Side-chain changes in a minibinder for a bacterial Mrr domain protein

The starting design was a 68-residue helical minibinder that lay with its first two helices against a bacterial type IV restriction endonuclease Mrr domain-containing protein. All structures and effects described here were computed by a predictive model, and none was measured.

Target sequence: MVVHAAKAIRQHHPKMCLTLDIQDAPGDPVPPFINGHRPDIRGWSIGACFCALIAEAKTDGDIDNNHTRSQVDAYLRYLDTIKSGIGIFILAVNGEAADTARGLLKFHCRAQVSSCLQVEVFDGLDFWALGPLGGELWRLS

Starting design: MQWKRFLREVKREARKLPSPLTEARKKAIIEFARSYYPPDASPAEVARYDAEFEAMFDEVNAELRAAQ

Here is the predicted structure of the unmutated complex.
């Protein structure tokens, strides 16, 4: 799940430099803790502006719960602190869980989506962004 | 040291830019870099780490200006 999401993120954002929380050899870099949680994927890029990215992969039964809500809140609070750049949060799920993921994000992110903080769902195939009012999803591509 | 690795990676990517880093991008990079600083760093240590990024930005921007 994490590796598949990371490959899709690299294709969608080809200049994004990613760090993955994968249990490989000791000493490999992993994302730092962010507001009490370690994200599955953390990224950055330099282009016309600086972009910071956090992505979390969730299985079908692990989306609609308090732990996921806590992670989303922690990551969005952090991304909002990047004042001179763009923050991107991605919740990566399987296609069967995409409606559940969209529902959770619409509830939690309605007031936080802005021109500088983008909230997205990766459904295993495509990226979808929440609109400015948090009630609309737009296919990215 | 995670922040030194991040500094090297940013330098590599910034050298590829078509024009010098703006002040806004420098500030965003430093804000992001601070998540890699040791959590118990003193204010003096944080200032020292920030200064290493500023020195790197100056070096990269001088190179980019010279190439144009």

From binder helix 1, F6, E9, V10 and E13 gathered around W44, on a target strand. From helix 2, F32 rested against the target's R42, W44, F50 and A52, while A28 and I29 also met F50. Around this patch, binder R25, E31 and S35 made hydrogen bonds to the target's G47 backbone, K83 backbone and R42, respectively. Each candidate was made from, and compared with, the best design up to that point, called the parent.

The first candidate carried A24->R and K27->R in helix 2. Under these substitutions, predicted binding was better. Both old residues had only grazed S84, in a target loop. The new arginines lay against it, with R24 hydrogen bonding to the target backbone at K83 and S84, and R27 to S84 itself. Binder E31 also gained hydrogen bonds to S84 and contact with target I82. Arginine's reach and multiple donors plausibly suited the loop's exposed oxygens, though neither substitution could be credited alone. This candidate became the parent.

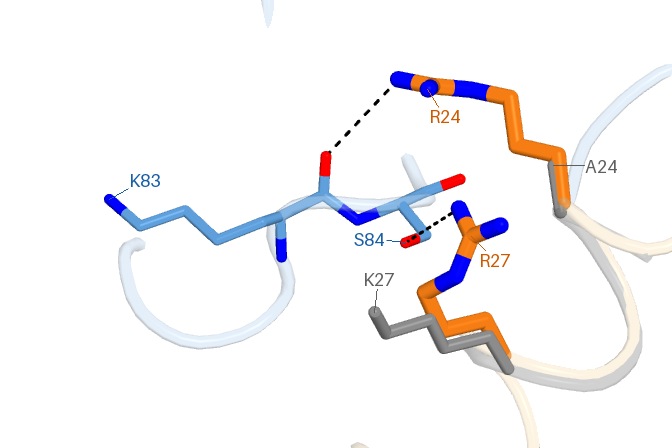
A24->R and K27->R beside target K83 and S84, with old side chains in gray, new ones in orange and target residues in blue. Only one of the repeated predictions is pictured each time, with dashes for its possible hydrogen bonds; the discussion ignores those that don't recur across predictions.

The next candidate combined R24->G and A28->V in helix 2. The predicted verdict was a large loss. Glycine gave up the hydrogen bonds to the target's K83 and S84, while valine touched target F50 and S84 as alanine had. Binder R25, R27 and E31 each lost a packing contact. Glycine tends to loosen a helix and valine may have crowded its site, so either could have contributed.

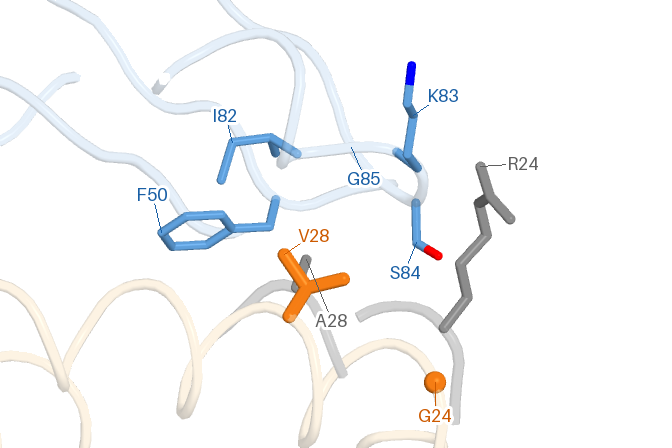
R24->G and A28->V with target F50, I82, K83, S84 and G85.

S19->E changed the binder loop between helices 1 and 2. Relative to the parent, it was predicted to bind about the same. Neither residue made lasting contact with the target, so the added charge apparently had little to act on. The substitution was not kept.

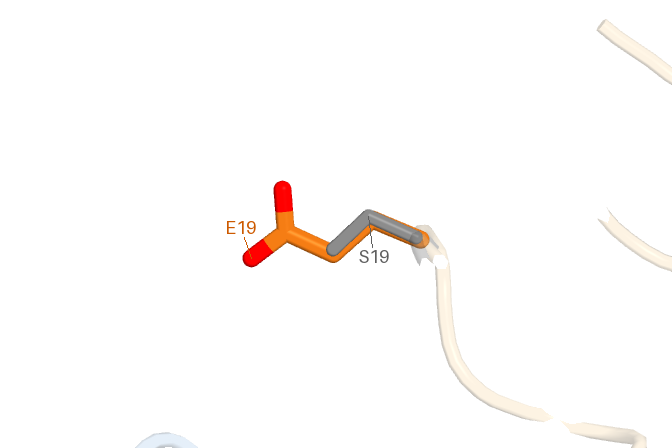
S19->E, with no target residue near enough to be drawn.

F6->W enlarged an aromatic side chain in helix 1. Owing to this substitution, the modelled complex weakened greatly. Phenylalanine had rested on target W44, and tryptophan reached both W44 and F50, so the contacts alone did not explain the loss. The larger ring may have fitted poorly among the binder residues around it.

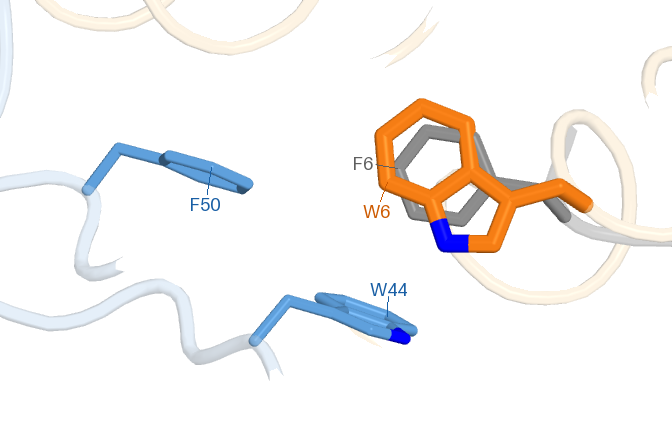
F6->W against target W44 and F50.

E13->P in helix 1 was paired with F32->L in helix 2. The pair made the design a far poorer predicted binder than the parent. E13 had lain against target C17 and W44, and F32 against R42, W44, F50 and A52, but the candidate could not be placed reliably on the target. Proline lacks the backbone NH that a helix relies on, and leucine offers less surface than phenylalanine. Either was a possible cause.

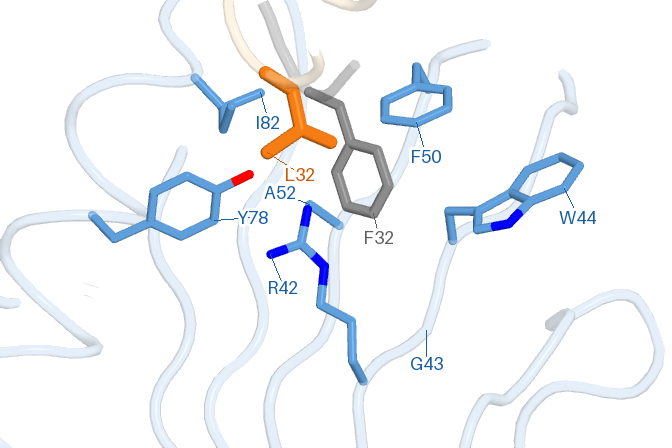
F32->L laid onto the parent's pose, with target residues including R42, W44, F50 and A52.

S35->T added a methyl group in helix 2. In terms of predicted binding, it was neither a gain nor a loss. Threonine preserved serine's hydrogen bond to target R42 and its contact with Y78, and also leaned on R42, while binder E31 lost its hydrogen bonds to target S84. Either small hydroxyl side chain seemed to serve here. The parent was retained.

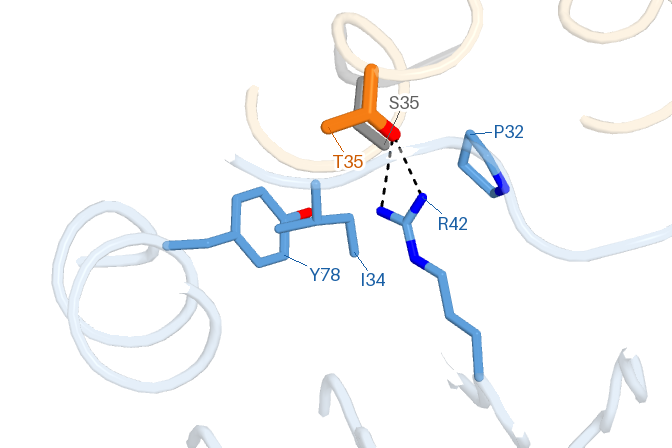
S35->T among target P32, I34, R42 and Y78.

M1->S replaced the binder's first residue. Under this substitution, binding was predicted to be better. Neither methionine nor serine stayed in touch with the target, so the contacts offered no explanation. Serine often caps the start of a helix, and an indirect effect on helix 1 was one possibility. This candidate became the parent, carrying S1, R24 and R27.

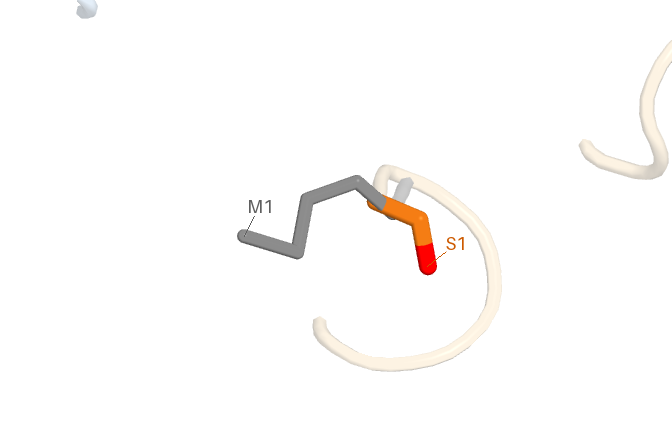
M1->S, with no target residue within drawing range.

Q2->R in helix 1 came together with S35->M in helix 2. The computed verdict was a large loss. Q2 had hydrogen bonded to the backbone of target V30, whereas arginine lost that bond and sat near the like charge of target R38. Methionine spread over target P32, I34, R42 and Y78 but gave up serine's hydrogen bond to R42. Binder F32 gained contact with target I82, and Y36 now touched and hydrogen bonded to R42. Charge repulsion or the lost bonds may have outweighed these additions.

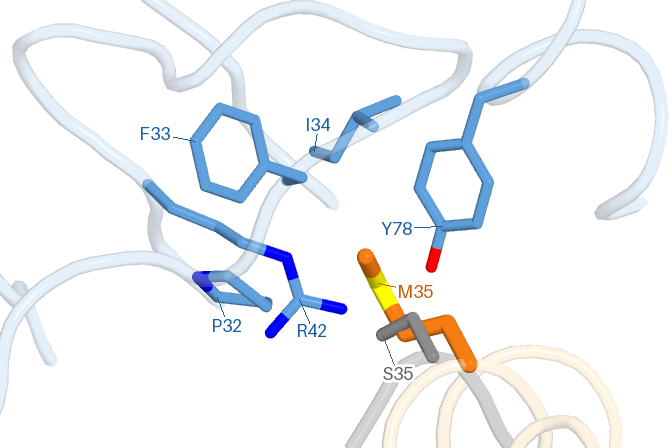
S35->M with target P32, F33, I34, R42 and Y78.

Another candidate joined F6->L in helix 1 with R25->Q in helix 2. Relative to the parent, its expected binding was about the same. Leucine still lay on target W44, suggesting that position 6 did not need an aromatic ring. Glutamine kept the hydrogen bond to the target's G47 backbone but no longer rested on C49, and binder S35 gained a hydrogen bond to target Y78. Neither substitution was carried forward.

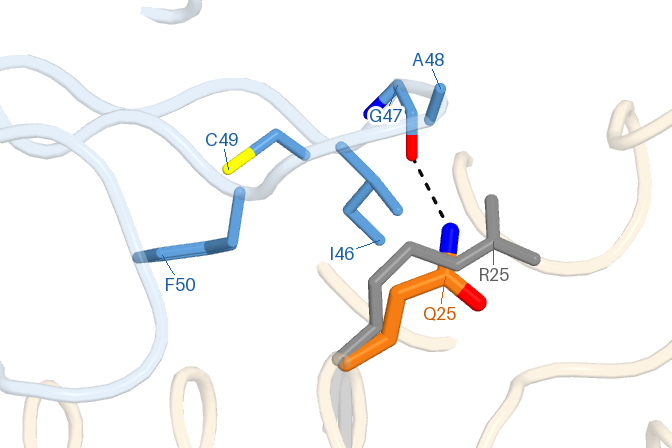
R25->Q beside target I46, G47, A48, C49 and F50.

R25->Q was then made alone. With it, the modelled complex held together about as well as before. Again the hydrogen bond to the target's G47 backbone survived and the contact with C49 disappeared. Arginine's charge and that contact both appeared dispensable, and the result implied that F6->L had also been close to neutral. The parent kept R25.

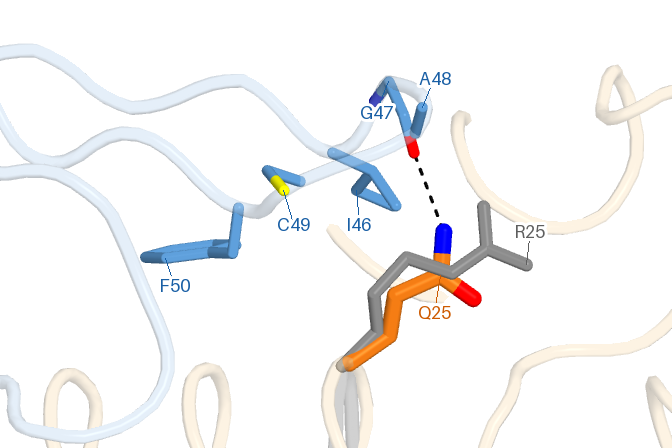
R25->Q alone, next to the target stretch from I46 to F50.

R24->P and F32->L were combined in helix 2. Relative to the parent, they made the design a much poorer predicted binder. Proline only brushed target S84 and lost arginine's hydrogen bonds to the loop. Binder R27 stopped resting on S84, and E31 lost target I82 and its bond to the K83 backbone. Leucine still met target R42, W44 and F50 but no longer reached A52. Since F32->L had accompanied a proline both times, its own cost remained unknown.

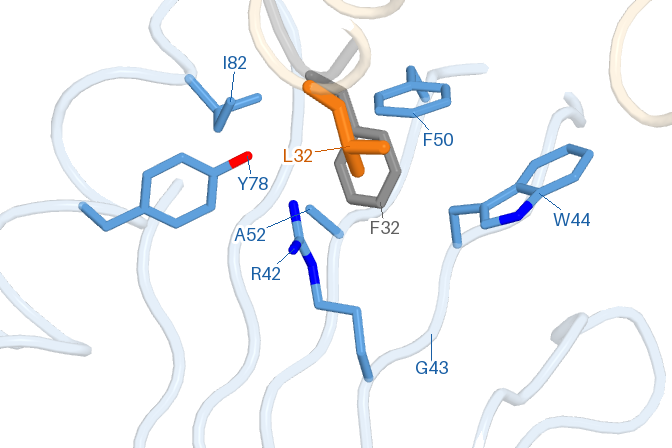
F32->L with target residues including R42, W44, F50 and A52.

R24->P was next paired with A28->V. In terms of predicted binding, this was a large step backward. Proline again made only glancing contact with target S84, and valine touched target F50 and I82 where alanine had touched F50 and S84. Binder R27 lost both its hydrogen bond and its packing with S84, and R25 came off target C49. Helix 2 may have sat less well against the target, through distortion by proline, crowding by valine or both.

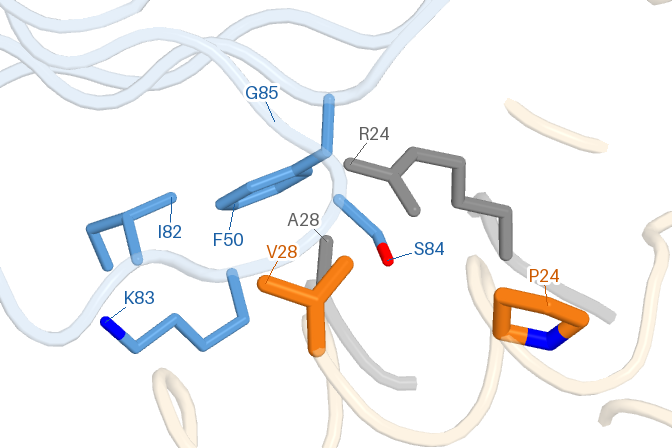
R24->P and A28->V near target F50, I82, K83, S84 and G85.

F32->Y and Y36->D changed successive turns of helix 2. Under the pair, predicted binding was essentially unaffected. Tyrosine kept all of phenylalanine's target contacts, added I82, and hydrogen bonded to R42 through both its side chain and its backbone. Aspartate traded Y36's contact with target P32 for a salt bridge to R42. Elsewhere, binder F6 reached target F50 and S35 bonded to Y78, while R27 lost its bond to S84. The new polar contacts may only have repaid the lost interactions and the cost of shedding water. The parent stood.

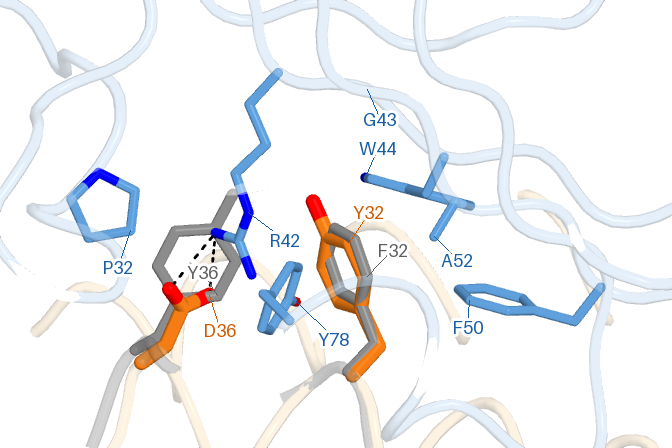
F32->Y and Y36->D with target residues including P32, R42, W44 and F50.

A28->S added a single hydroxyl in helix 2. The predicted verdict was a large loss. Serine kept alanine's contacts with target F50 and S84 and formed hydrogen bonds to the backbone of S84 and G85, but binder E31 lost its bonds to the backbone of K83 and S84. The hydroxyl may have disturbed how the loop met the helix. Together with the valine candidates, this suggested a tight site best filled by something small and nonpolar.

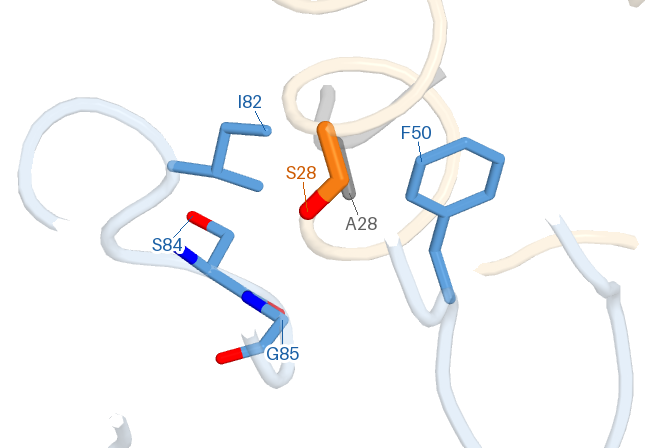
A28->S with target F50, I82, S84 and G85.

F6->K put a positive charge in helix 1. Relative to the parent, it was predicted to bind far worse. Phenylalanine had lain on target W44, but the lysine candidate had no dependable placement from which to read contacts. With leucine tolerated and tryptophan costly, position 6 seemed to need a hydrophobic side chain of moderate size.

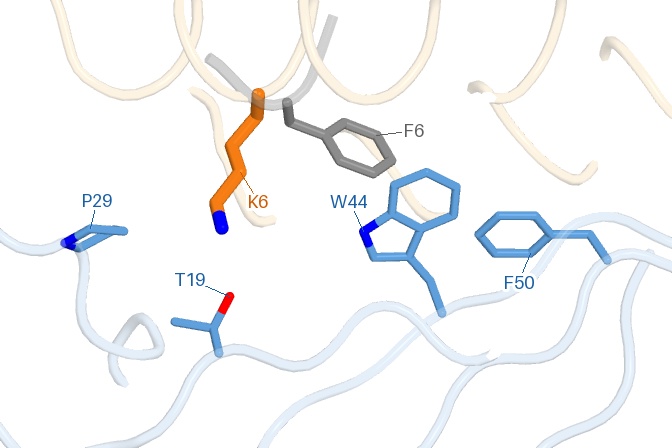
F6->K overlaid on the parent's pose, with target T19, P29, W44 and F50.

E9->D in helix 1 was combined with R27->E in helix 2. Owing to the pair, the modelled complex weakened. Aspartate still touched target W44, as glutamate had. E27 kept a hydrogen bond to target S84 but did not lie against it as arginine had. That lost contact, the reversed charge or aspartate's lower tendency to form a helix could each have played a part.

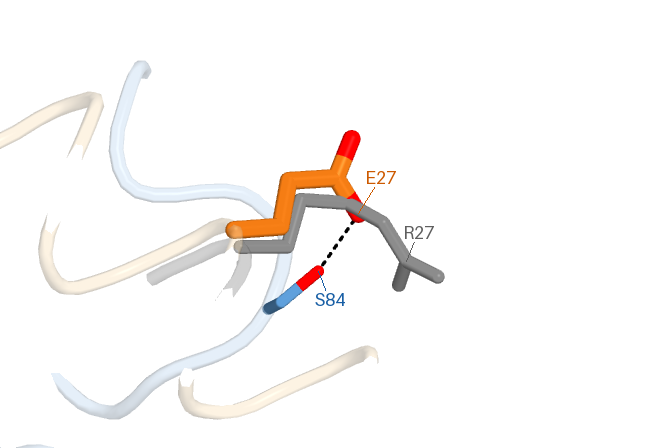
R27->E beside target S84.

A14->E in helix 1 was made with S35->E in helix 2. The two made the design a far poorer predicted binder than the parent. A14 had only skimmed target I46, and S35 had bonded to target R42 and touched Y78, but no reliable bound arrangement emerged for the candidate. Glutamate may have been ill suited to the nonpolar I46 or too long for position 35, despite the positive R42 nearby. The two effects could not be separated.

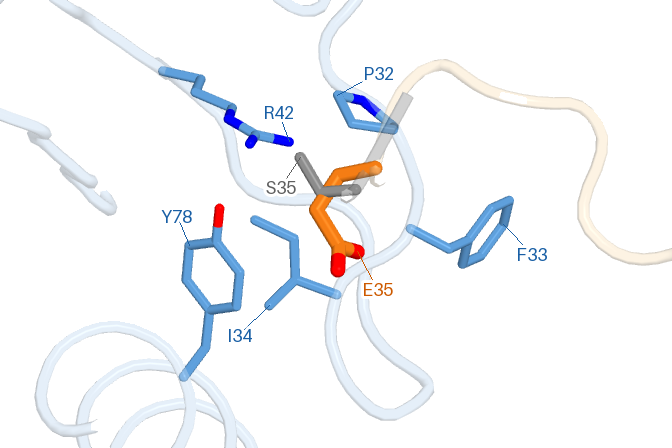
S35->E with target P32, F33, I34, R42 and Y78.

The best design overall carried M1->S, A24->R and K27->R. It was predicted to bind far better than the starting design, and its interface was modelled with confidence.

Final design: SQWKRFLREVKREARKLPSPLTERRKRAIIEFARSYYPPDASPAEVARYDAEFEAMFDEVNAELRAAQ

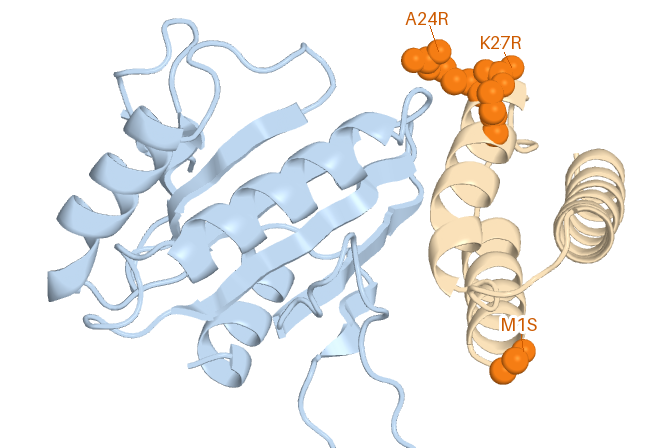
The whole final complex, with the target in pale blue, the binder in pale orange and the side chains that differ from the start as orange spheres.

For this target, the predictions favored a closely fitted nonpolar patch over W44 and F50, bordered by hydrogen bonds. On the binder, that meant phenylalanine or leucine at position 6, alanine at 28 and an aromatic ring at 32, where tyrosine was tolerated alongside D36. At the border they favored arginines at 24 and 27, which joined E31 in engaging the target's K83 and S84. Arginine or glutamine served at 25, facing target G47, and serine or threonine at 35, facing target R42. Serine was preferred to methionine at position 1, for reasons that stayed unclear.

The clearest things to avoid were tryptophan or lysine at binder position 6 and serine at 28, each predicted to be very costly alone. Helix prolines, glycine at 24, valine at 28, leucine at 32, long side chains at 35, arginine at 2, aspartate at 9 and glutamate at 14 or 27 were disfavored only as members of pairs, so the case against each was weaker. Added contacts often brought no predicted gain, and side-chain fit appeared to matter more.